Nanobody variants against an Oscillospiraceae pathogenicity locus protein

An aspartate on one of the target's helices stood out at this site, with the nanobody's CDR2 loop gathered around it in a cluster of hydrogen bonds. The target was a pathogenicity locus protein from Oscillospiraceae, possibly a single domain of it. All structures and binding effects here were computed, not measured.

Target sequence: MPALTKAQRAMMSKNKDDLKLTALPGIGPRIGKYLNDVGFYRVGDLKGENAEDLYARNNVIRGFEDDPCFLYVFRMAIYFAEHDVQDPELLQWWRWRRPDEGPQGEKHTEE

Starting nanobody: QVQLVESGGGMVQPGGSLRLSCAASGFQFLLFRMSWVRRAPGKGPEWVSYITGLGGNTDYADSVKGRFTISRDNAKNTLYLQMNSLKPEDTALYYCARTTGGSPSGEPDIWGQGTQVTVSS

Predicted structure:
């Protein structure tokens, strides 16, 4: 078995709070920079945050409503930060879409 | 250039109320988590409350829950603390703080000069 990634090993240890934000799925360089610019550098920095708040603040910086997948990513990231043990299925950002939210900015009327 | 200026402190009898204000300037206020921290005579700083940039989350120290309410008006770049049912142990210098990183009680990177609250008969 190939060795666990650095992020996977950190997720299995008490050092998860020290992970860089970009170690989380769905947080690339642009969203990572946004989070850095508003004072978040490591996973532990997200404790106590609100995903809708972070998404809305991102949209202020962007000047328009960004891809809603970033809201789902923020929900997952905060869950990860706030829990010592994570359900692996909840580390998939697309599972953080609520039933009444549409993909990519549209609201679903049916499942 | 970044500045936080607290006001609204004063003397009040036990059971009374005060509303503290904090005027922010020099940064995009809505982007940042804000906190109230207080320092009682002879004691170190005590975190009181925080509020996220758009007010989505708030929390309070156990000693003030149910009595204090944090809020913000981002159009006015102002943070508030409504303090009700004040007790003598609430006597302290109250600081407005911009907090970054960590848990809700994370380290402030900017804070003001403070406003004095004194609760006594």
């Amino acid at each position: 078995m190939p060795a666990l990634t650095k992020a996977q090993r950190a997720m299995m240890s008490k050092n998860k709070d020290d992970l860089k934000l970009t170690a989380l799925p769905g947080i690339g360089p642009r969203i990572g920079k946004y989070l850095n610019d508003v004072g978040f550098y490591r996973v532990g920095d997200l404790k106590g945050e609100n995903a809708e708040d972070l998404y809305a603040r991102n949209n202020v910086i962007r000047g328009f409503e960004d891809d809603p997948c970033f809201l789902y990513v923020f929900r997952m990231a905060i869950y990860f930060a706030e829990h010592d043990v994570q359900d692996p299925e909840l580390l998939q950002w697309w599972r953080w879409r609520r039933p009444d939210e549409g993909p990519q900015g549209e609201k679903h009327t049916e499942e | 250039q970044v500045q936080l200026v607290e006001s609204g402190g004063g003397m009040v009898q036990p059971g009374g109320s005060l509303r503290l204000s904090c005027a922010a300037s020099g940064f995009q206020f809505l982007l940042f988590r804000m906190s109230w921290v207080r320092r009682a005579p002879g004691k170190g700083p005590e975190w009181v409350s925080y509020i996220t940039g758009l007010g989505g989350n708030t929390d309070y120290a156990d000693s003030v829950k149910g009595r204090f309410t944090i809020s913000r008006d981002n159009a006015k770049n102002t943070l508030y603390l409504q303090m009700n049912s004040l007790k003598p142990e609430d006597t302290a210098l109250y600081y407005c703080a911009r907090t970054t990183g960590g848990s809700p009680s994370g380290e402030p990177d900017i804070w003001g000069q403070g406003t004095q609250v004194t609760v006594s008969s």

Numbering is sequential along each chain, and residues are the binder's unless marked as the target's. At the start, CDR2 engaged that aspartate, target D53. CDR1 rested against target V38, V60 and I61, while CDR3 made backbone hydrogen bonds to target G39 and D45.

1. P104T and P108Y replaced CDR3 prolines. P104 had grazed target K47 and G48, and P108 had no lasting contact. The predicted call was much stronger binding, making this the current lead. Neither new residue held the target steadily, and L31 lost its packing against target V38, so the contacts did not explain the gain. Removing prolines may have let the loop relax.

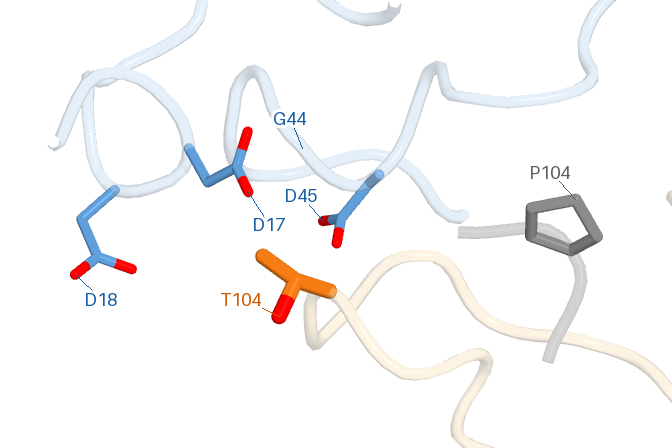
P104T near target G44 and D45, with the old binder overlaid on the new pose (old side chain gray, new orange, target blue). Each close-up shows one of several predicted models, with close polar atoms joined by dashes; a bond that most other predictions lack is treated as absent in the text.

2. N57T and T99S came next. N57 had hydrogen-bonded to target N50 and the backbone of target G48 and E49, while T99 had no steady partner. With these changes, predicted affinity fell sharply, and the lead stayed. No reliable pose emerged. Threonine, branched and shorter in reach, may have been unable to reproduce the amide's bonds.

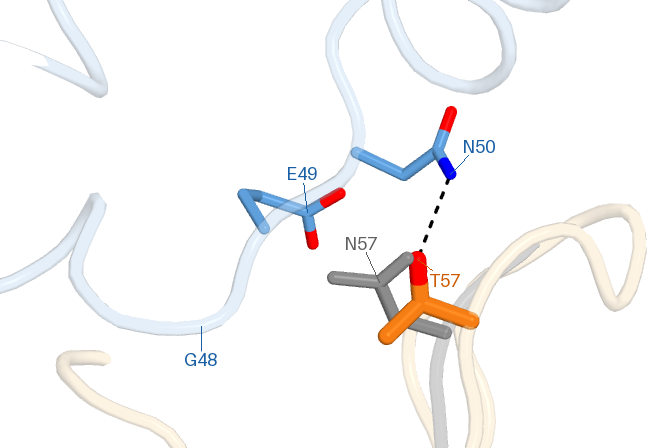
N57T beside target G48, E49 and N50.

3. T52S and G56A altered CDR2, where both old residues had hydrogen-bonded to target D53 and T52 had also leaned on target E49. The variant was predicted to bind more avidly than the current lead and replaced it. S52 kept the bond but lost the packing, while A56 settled against target N50 and D53. Nearby, Y50 switched its hydrogen bond from target G48 to target E49. Alanine's methyl plausibly filled a small gap, though neither change was tested alone.

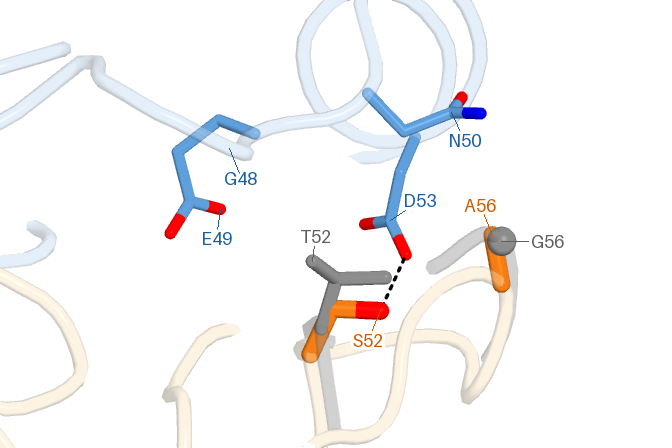
T52S and G56A with target E49, N50 and D53.

4. R33E reversed a charge and A56L enlarged the alanine lying against target N50 and D53. R33 had formed a salt bridge with target E49, rested on target F40 and bonded to the backbone of target G39. The computed verdict was strongly affinity-reducing, and the pair was dropped. The complex could not be placed confidently. Glutamate would likely be repelled by this acidic surface, and leucine may have crowded it.

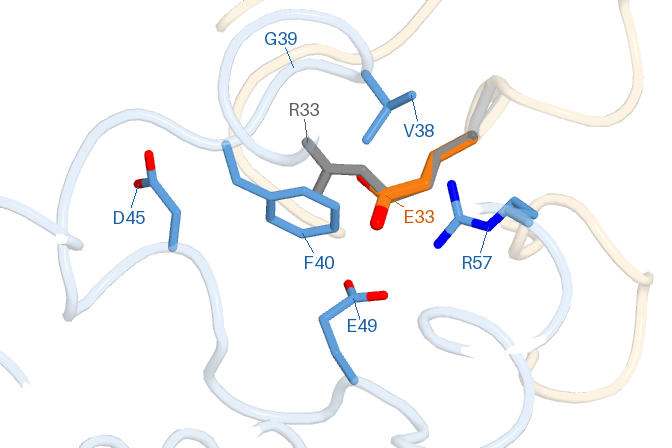
R33E overlaid on the earlier pose, near target G39, F40 and E49.

5. G101H and G102K added side chains to glycines whose backbones had bonded to target G39 and D45, respectively. By prediction, the variant bound far less strongly, so the lead stood. Its pose was uncertain. Lysine might seem a good partner for an aspartate, but backbone bonds require a close approach, which either bulky residue could have blocked.

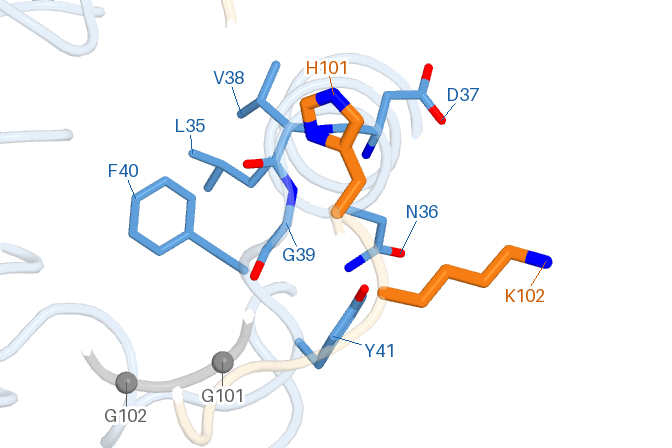
G101H and G102K on the earlier pose, near target D37, G39 and Y41.

6. G53N and N57Q changed a glycine that had brushed target D53 and R57 and an asparagine bonded to the backbone of target G48. This binder was predicted to underperform the current lead badly and was set aside. No dependable complex was obtained. Position 53 may have lacked room, or glutamine's extra methylene may have pushed the amide past its partner.

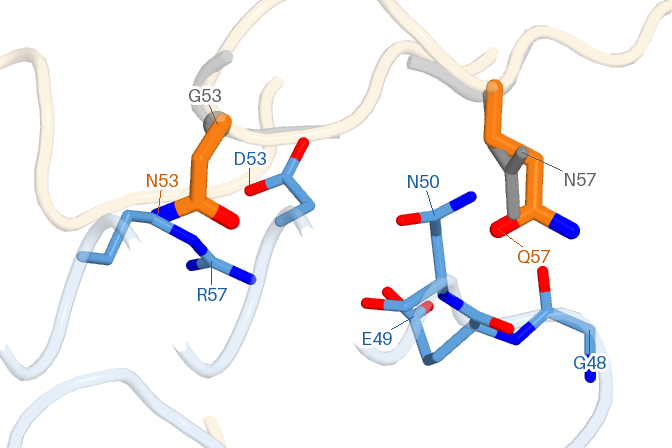
G53N and N57Q on the earlier pose, with target G48, D53 and R57.

7. G101A and S103K altered CDR3. G101 had bonded backbone to backbone with target G39, and S103 had only skimmed target K47 and E49. The prediction came back as much weaker binding, and neither was kept. The binding geometry was unresolved. Even a methyl can disturb a turn that depends on glycine, and the new lysine may have been repelled by target K47.

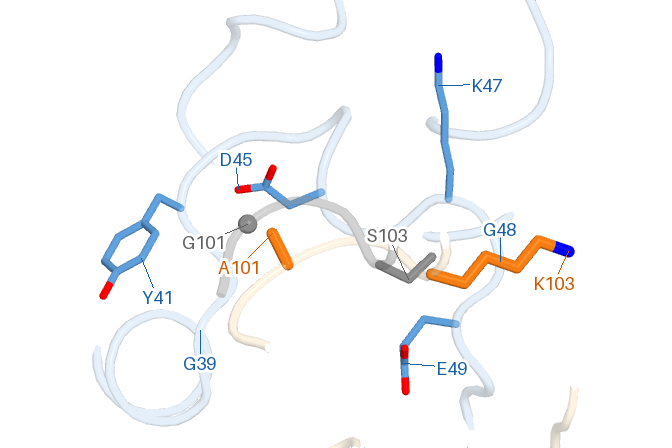
G101A and S103K with target G39, K47 and E49.

8. A56G removed the methyl resting on target N50 and D53, and S103P replaced the serine lightly touching target K47 and E49. Through these changes, modelled affinity dropped steeply, leaving the lead in place. There was no trustworthy pose to inspect. Earlier leads had accommodated G56 alongside T52, so one possibility was that glycine alongside S52 left CDR2 with too little packing.

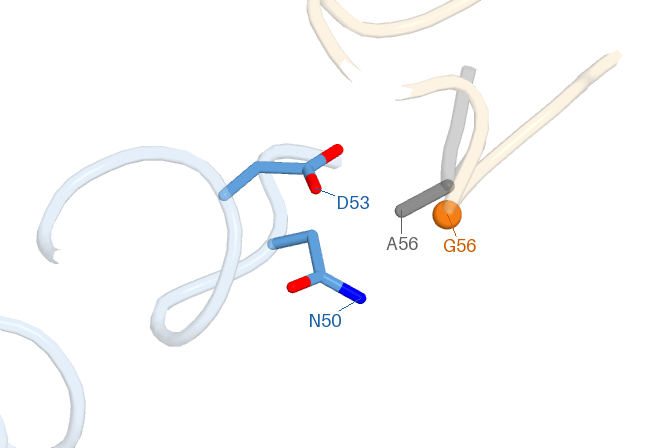
A56G beside target N50 and D53.

9. S52T was paired with S103P. S52 had bonded to target D53, and S103 had marginal contact with target K47 and E49. This variant was expected to bind more avidly than the current lead, and both changes were carried forward. T52 kept the bond and regained its packing on target E49, while P103 lay against target K47. Y50 and N57 recovered their bonds to the backbone of target G48 and E49, respectively. Proline was evidently tolerated here, and having both T52 and A56 may have seated CDR2 more snugly.

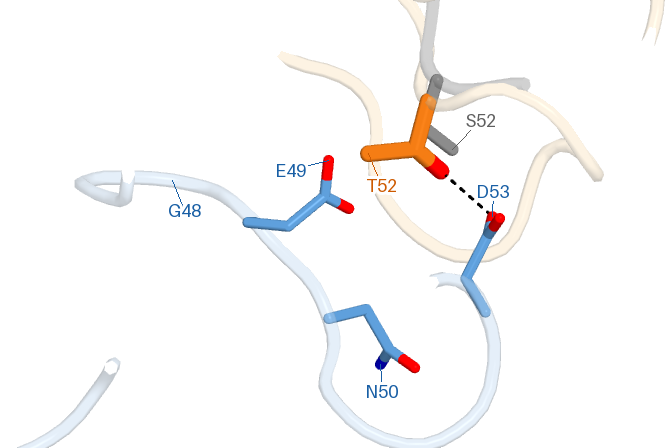
S52T with target G48, E49, N50 and D53.

10. R33Y and G102F introduced aromatic rings. In this lead, R33 had bonded to the backbone of target G39 and D45 and lain against target F40, while G102 had bonded to target D45. The pair was computed to be strongly affinity-reducing and was discarded. No convincing pose resulted. Tyrosine probably could not replace arginine's spread of hydrogen-bond donors, and phenylalanine may not have fitted.

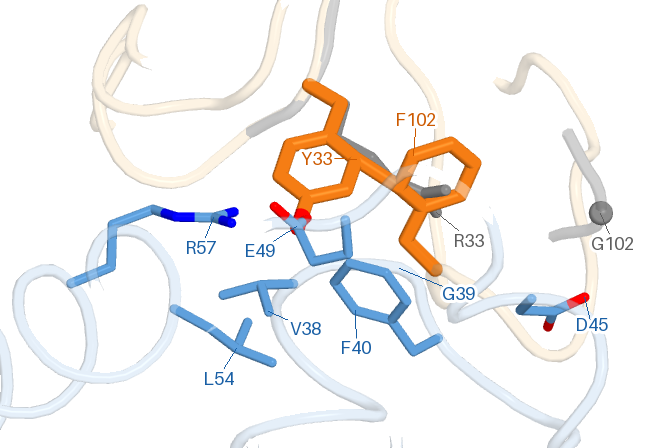
R33Y and G102F on the earlier pose, near target G39, F40 and D45.

11. Y50R and G55L changed CDR2. Y50 had covered target G48 and bonded to its backbone, and G55's backbone had bonded to target D53. As modelled, the variant bound much less strongly, and the lead held. R50 found no stable partner. L55 kept the backbone bond and touched target E52 and D53, but T52, L54 and A56 each lost some packing. The leucine's new contacts apparently could not offset a missing tyrosine and a looser loop.

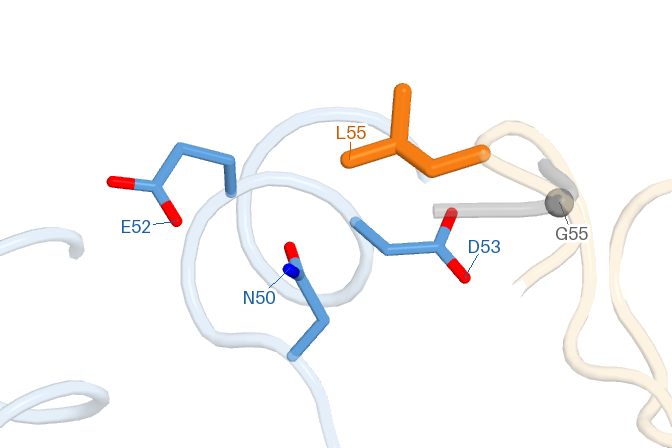
G55L beside target N50, E52 and D53.

12. L31D and R33K altered CDR1. L31 had nestled against target R57 and I61, and R33 had engaged target G39, F40 and D45. The resulting binder was predicted to fall far short of the current lead and was not kept. Its placement was unreliable. Aspartate likely suited the hydrophobic patch poorly, and lysine preserved arginine's charge without its flat, hydrogen-bonding guanidinium group.

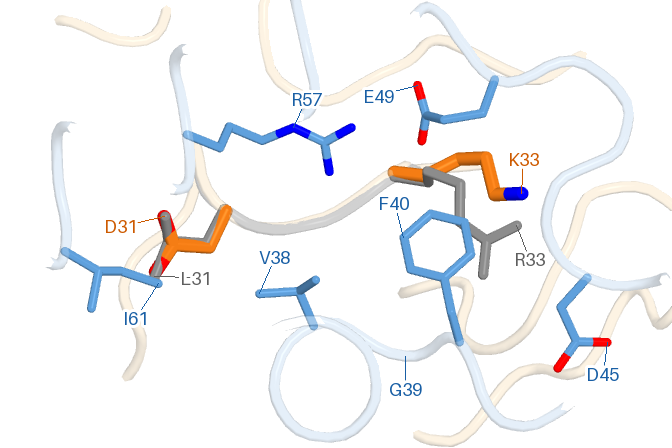
L31D and R33K on the earlier pose, with target F40, D45, R57 and I61.

13. T52S and G102Y changed the threonine contacting target E49 and D53 and the glycine bonded to target D45. The predicted call was a large loss of binding, so the lead remained. No pose was well supported. Because S52 had served in an earlier lead, suspicion fell on the tyrosine, consistent with the other bulky residues tried at position 102.

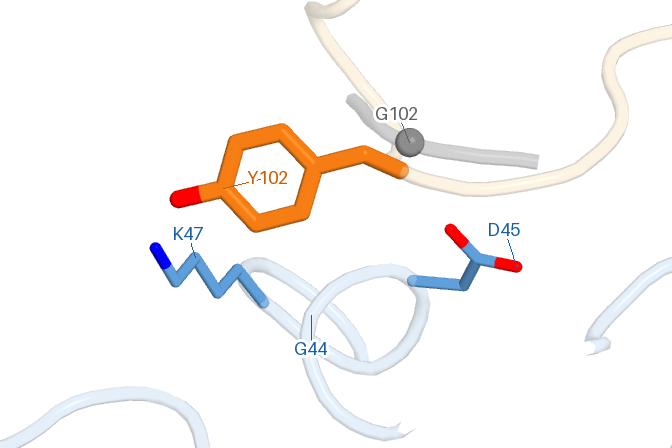
G102Y on the earlier pose, near target G44, D45 and K47.

14. Y50H shrank the ring lying on target G48, and G53S added a side chain where glycine had grazed target D53 and R57. With this pair, computed affinity fell a long way, and the lead was unchanged. The new contacts could not be established. Histidine may have been too short to make tyrosine's hydrogen bond, or even serine too large at position 53.

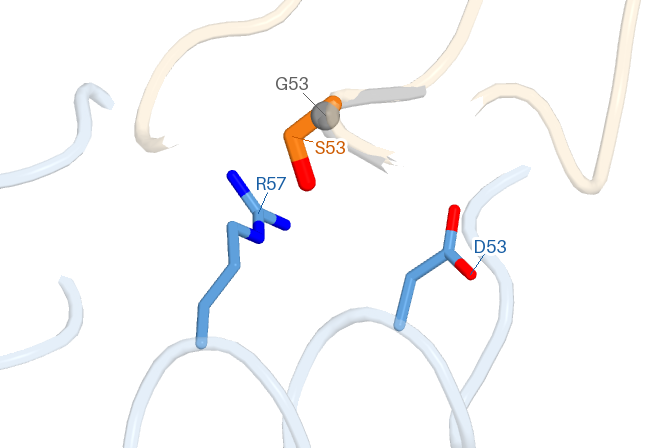
G53S beside target D53 and R57.

15. F32H and G53W replaced the phenylalanine resting on target V38 and the glycine near target D53 and R57. The variant was expected to bind far less avidly than the current lead and was dropped. It had no clear docking position. A more polar ring could have weakened the hydrophobic contact, while tryptophan probably crowded the loop.

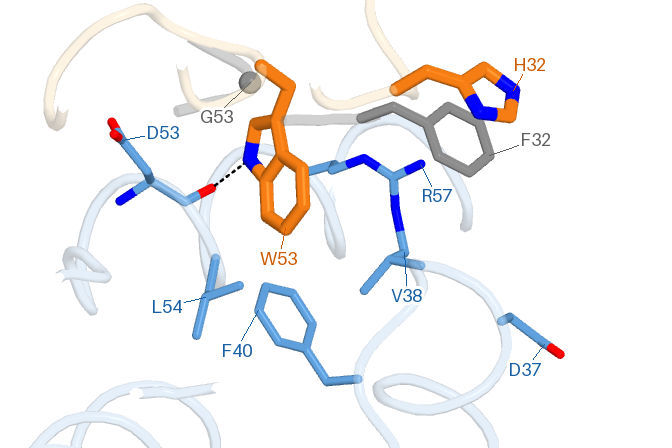
F32H and G53W with target V38, F40, D53 and R57.

16. G53Y and G101H replaced the glycine skirting target D53 and R57 and the one bonded to target G39. By prediction, this variant bound much less strongly, and the lead stayed. No credible pose was found. Every variant replacing either glycine had fared poorly, suggesting tight space or a need for glycine's backbone angles, although each had carried a second change.

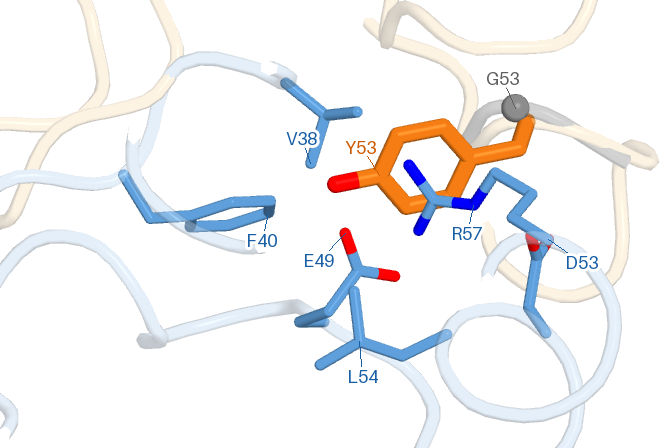
G53Y on the earlier pose, near target F40, D53 and R57.

The best design overall came from trial 9 and was predicted to bind far better than the start, with a confidently modelled interface. It carried G56A, S103P, P104T and P108Y, with position 52 back at threonine.

Final nanobody: QVQLVESGGGMVQPGGSLRLSCAASGFQFLLFRMSWVRRAPGKGPEWVSYITGLGANTDYADSVKGRFTISRDNAKNTLYLQMNSLKPEDTALYYCARTTGGPTSGEYDIWGQGTQVTVSS

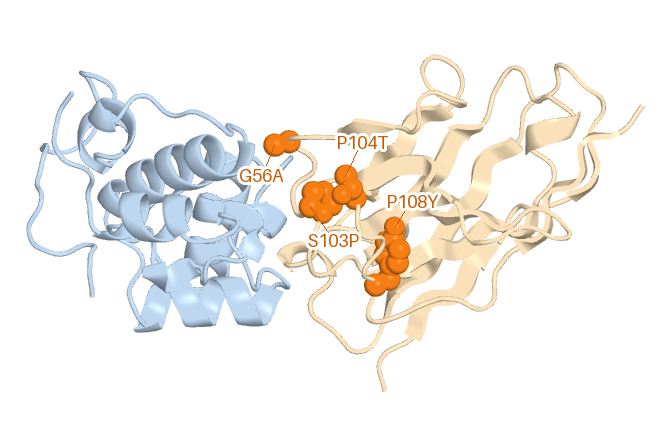
The final complex, target pale blue and binder pale orange, with side chains that differ from the start as orange spheres.

For this target, the predictions favored a compact CDR2 around target D53, with T52 supplying a hydroxyl and L54, G55 and A56 supplying backbone hydrogen bonds. Beside them, the tyrosine at 50 and the short amide of N57 suited the loop from target G48 to N50. In CDR1, they favored hydrophobic L30, L31 and F32 against target V60, I61 and V38, plus arginine at 33 to reach the target's backbone. In CDR3, they favored glycines at 101 and 102 for a close approach to target G39 and D45, with P103 against target K47 and the T104 and Y108 pair in place of prolines.

The changes to avoid, judging from paired substitutions, were added bulk at 53, 101 or 102, acidic residues at 31 or 33, and replacement of R33, Y50 or N57. Although the site was acidic, no variant that added a lysine or arginine improved predicted binding, so close fit and well-placed hydrogen bonds appeared to matter more than extra positive charge.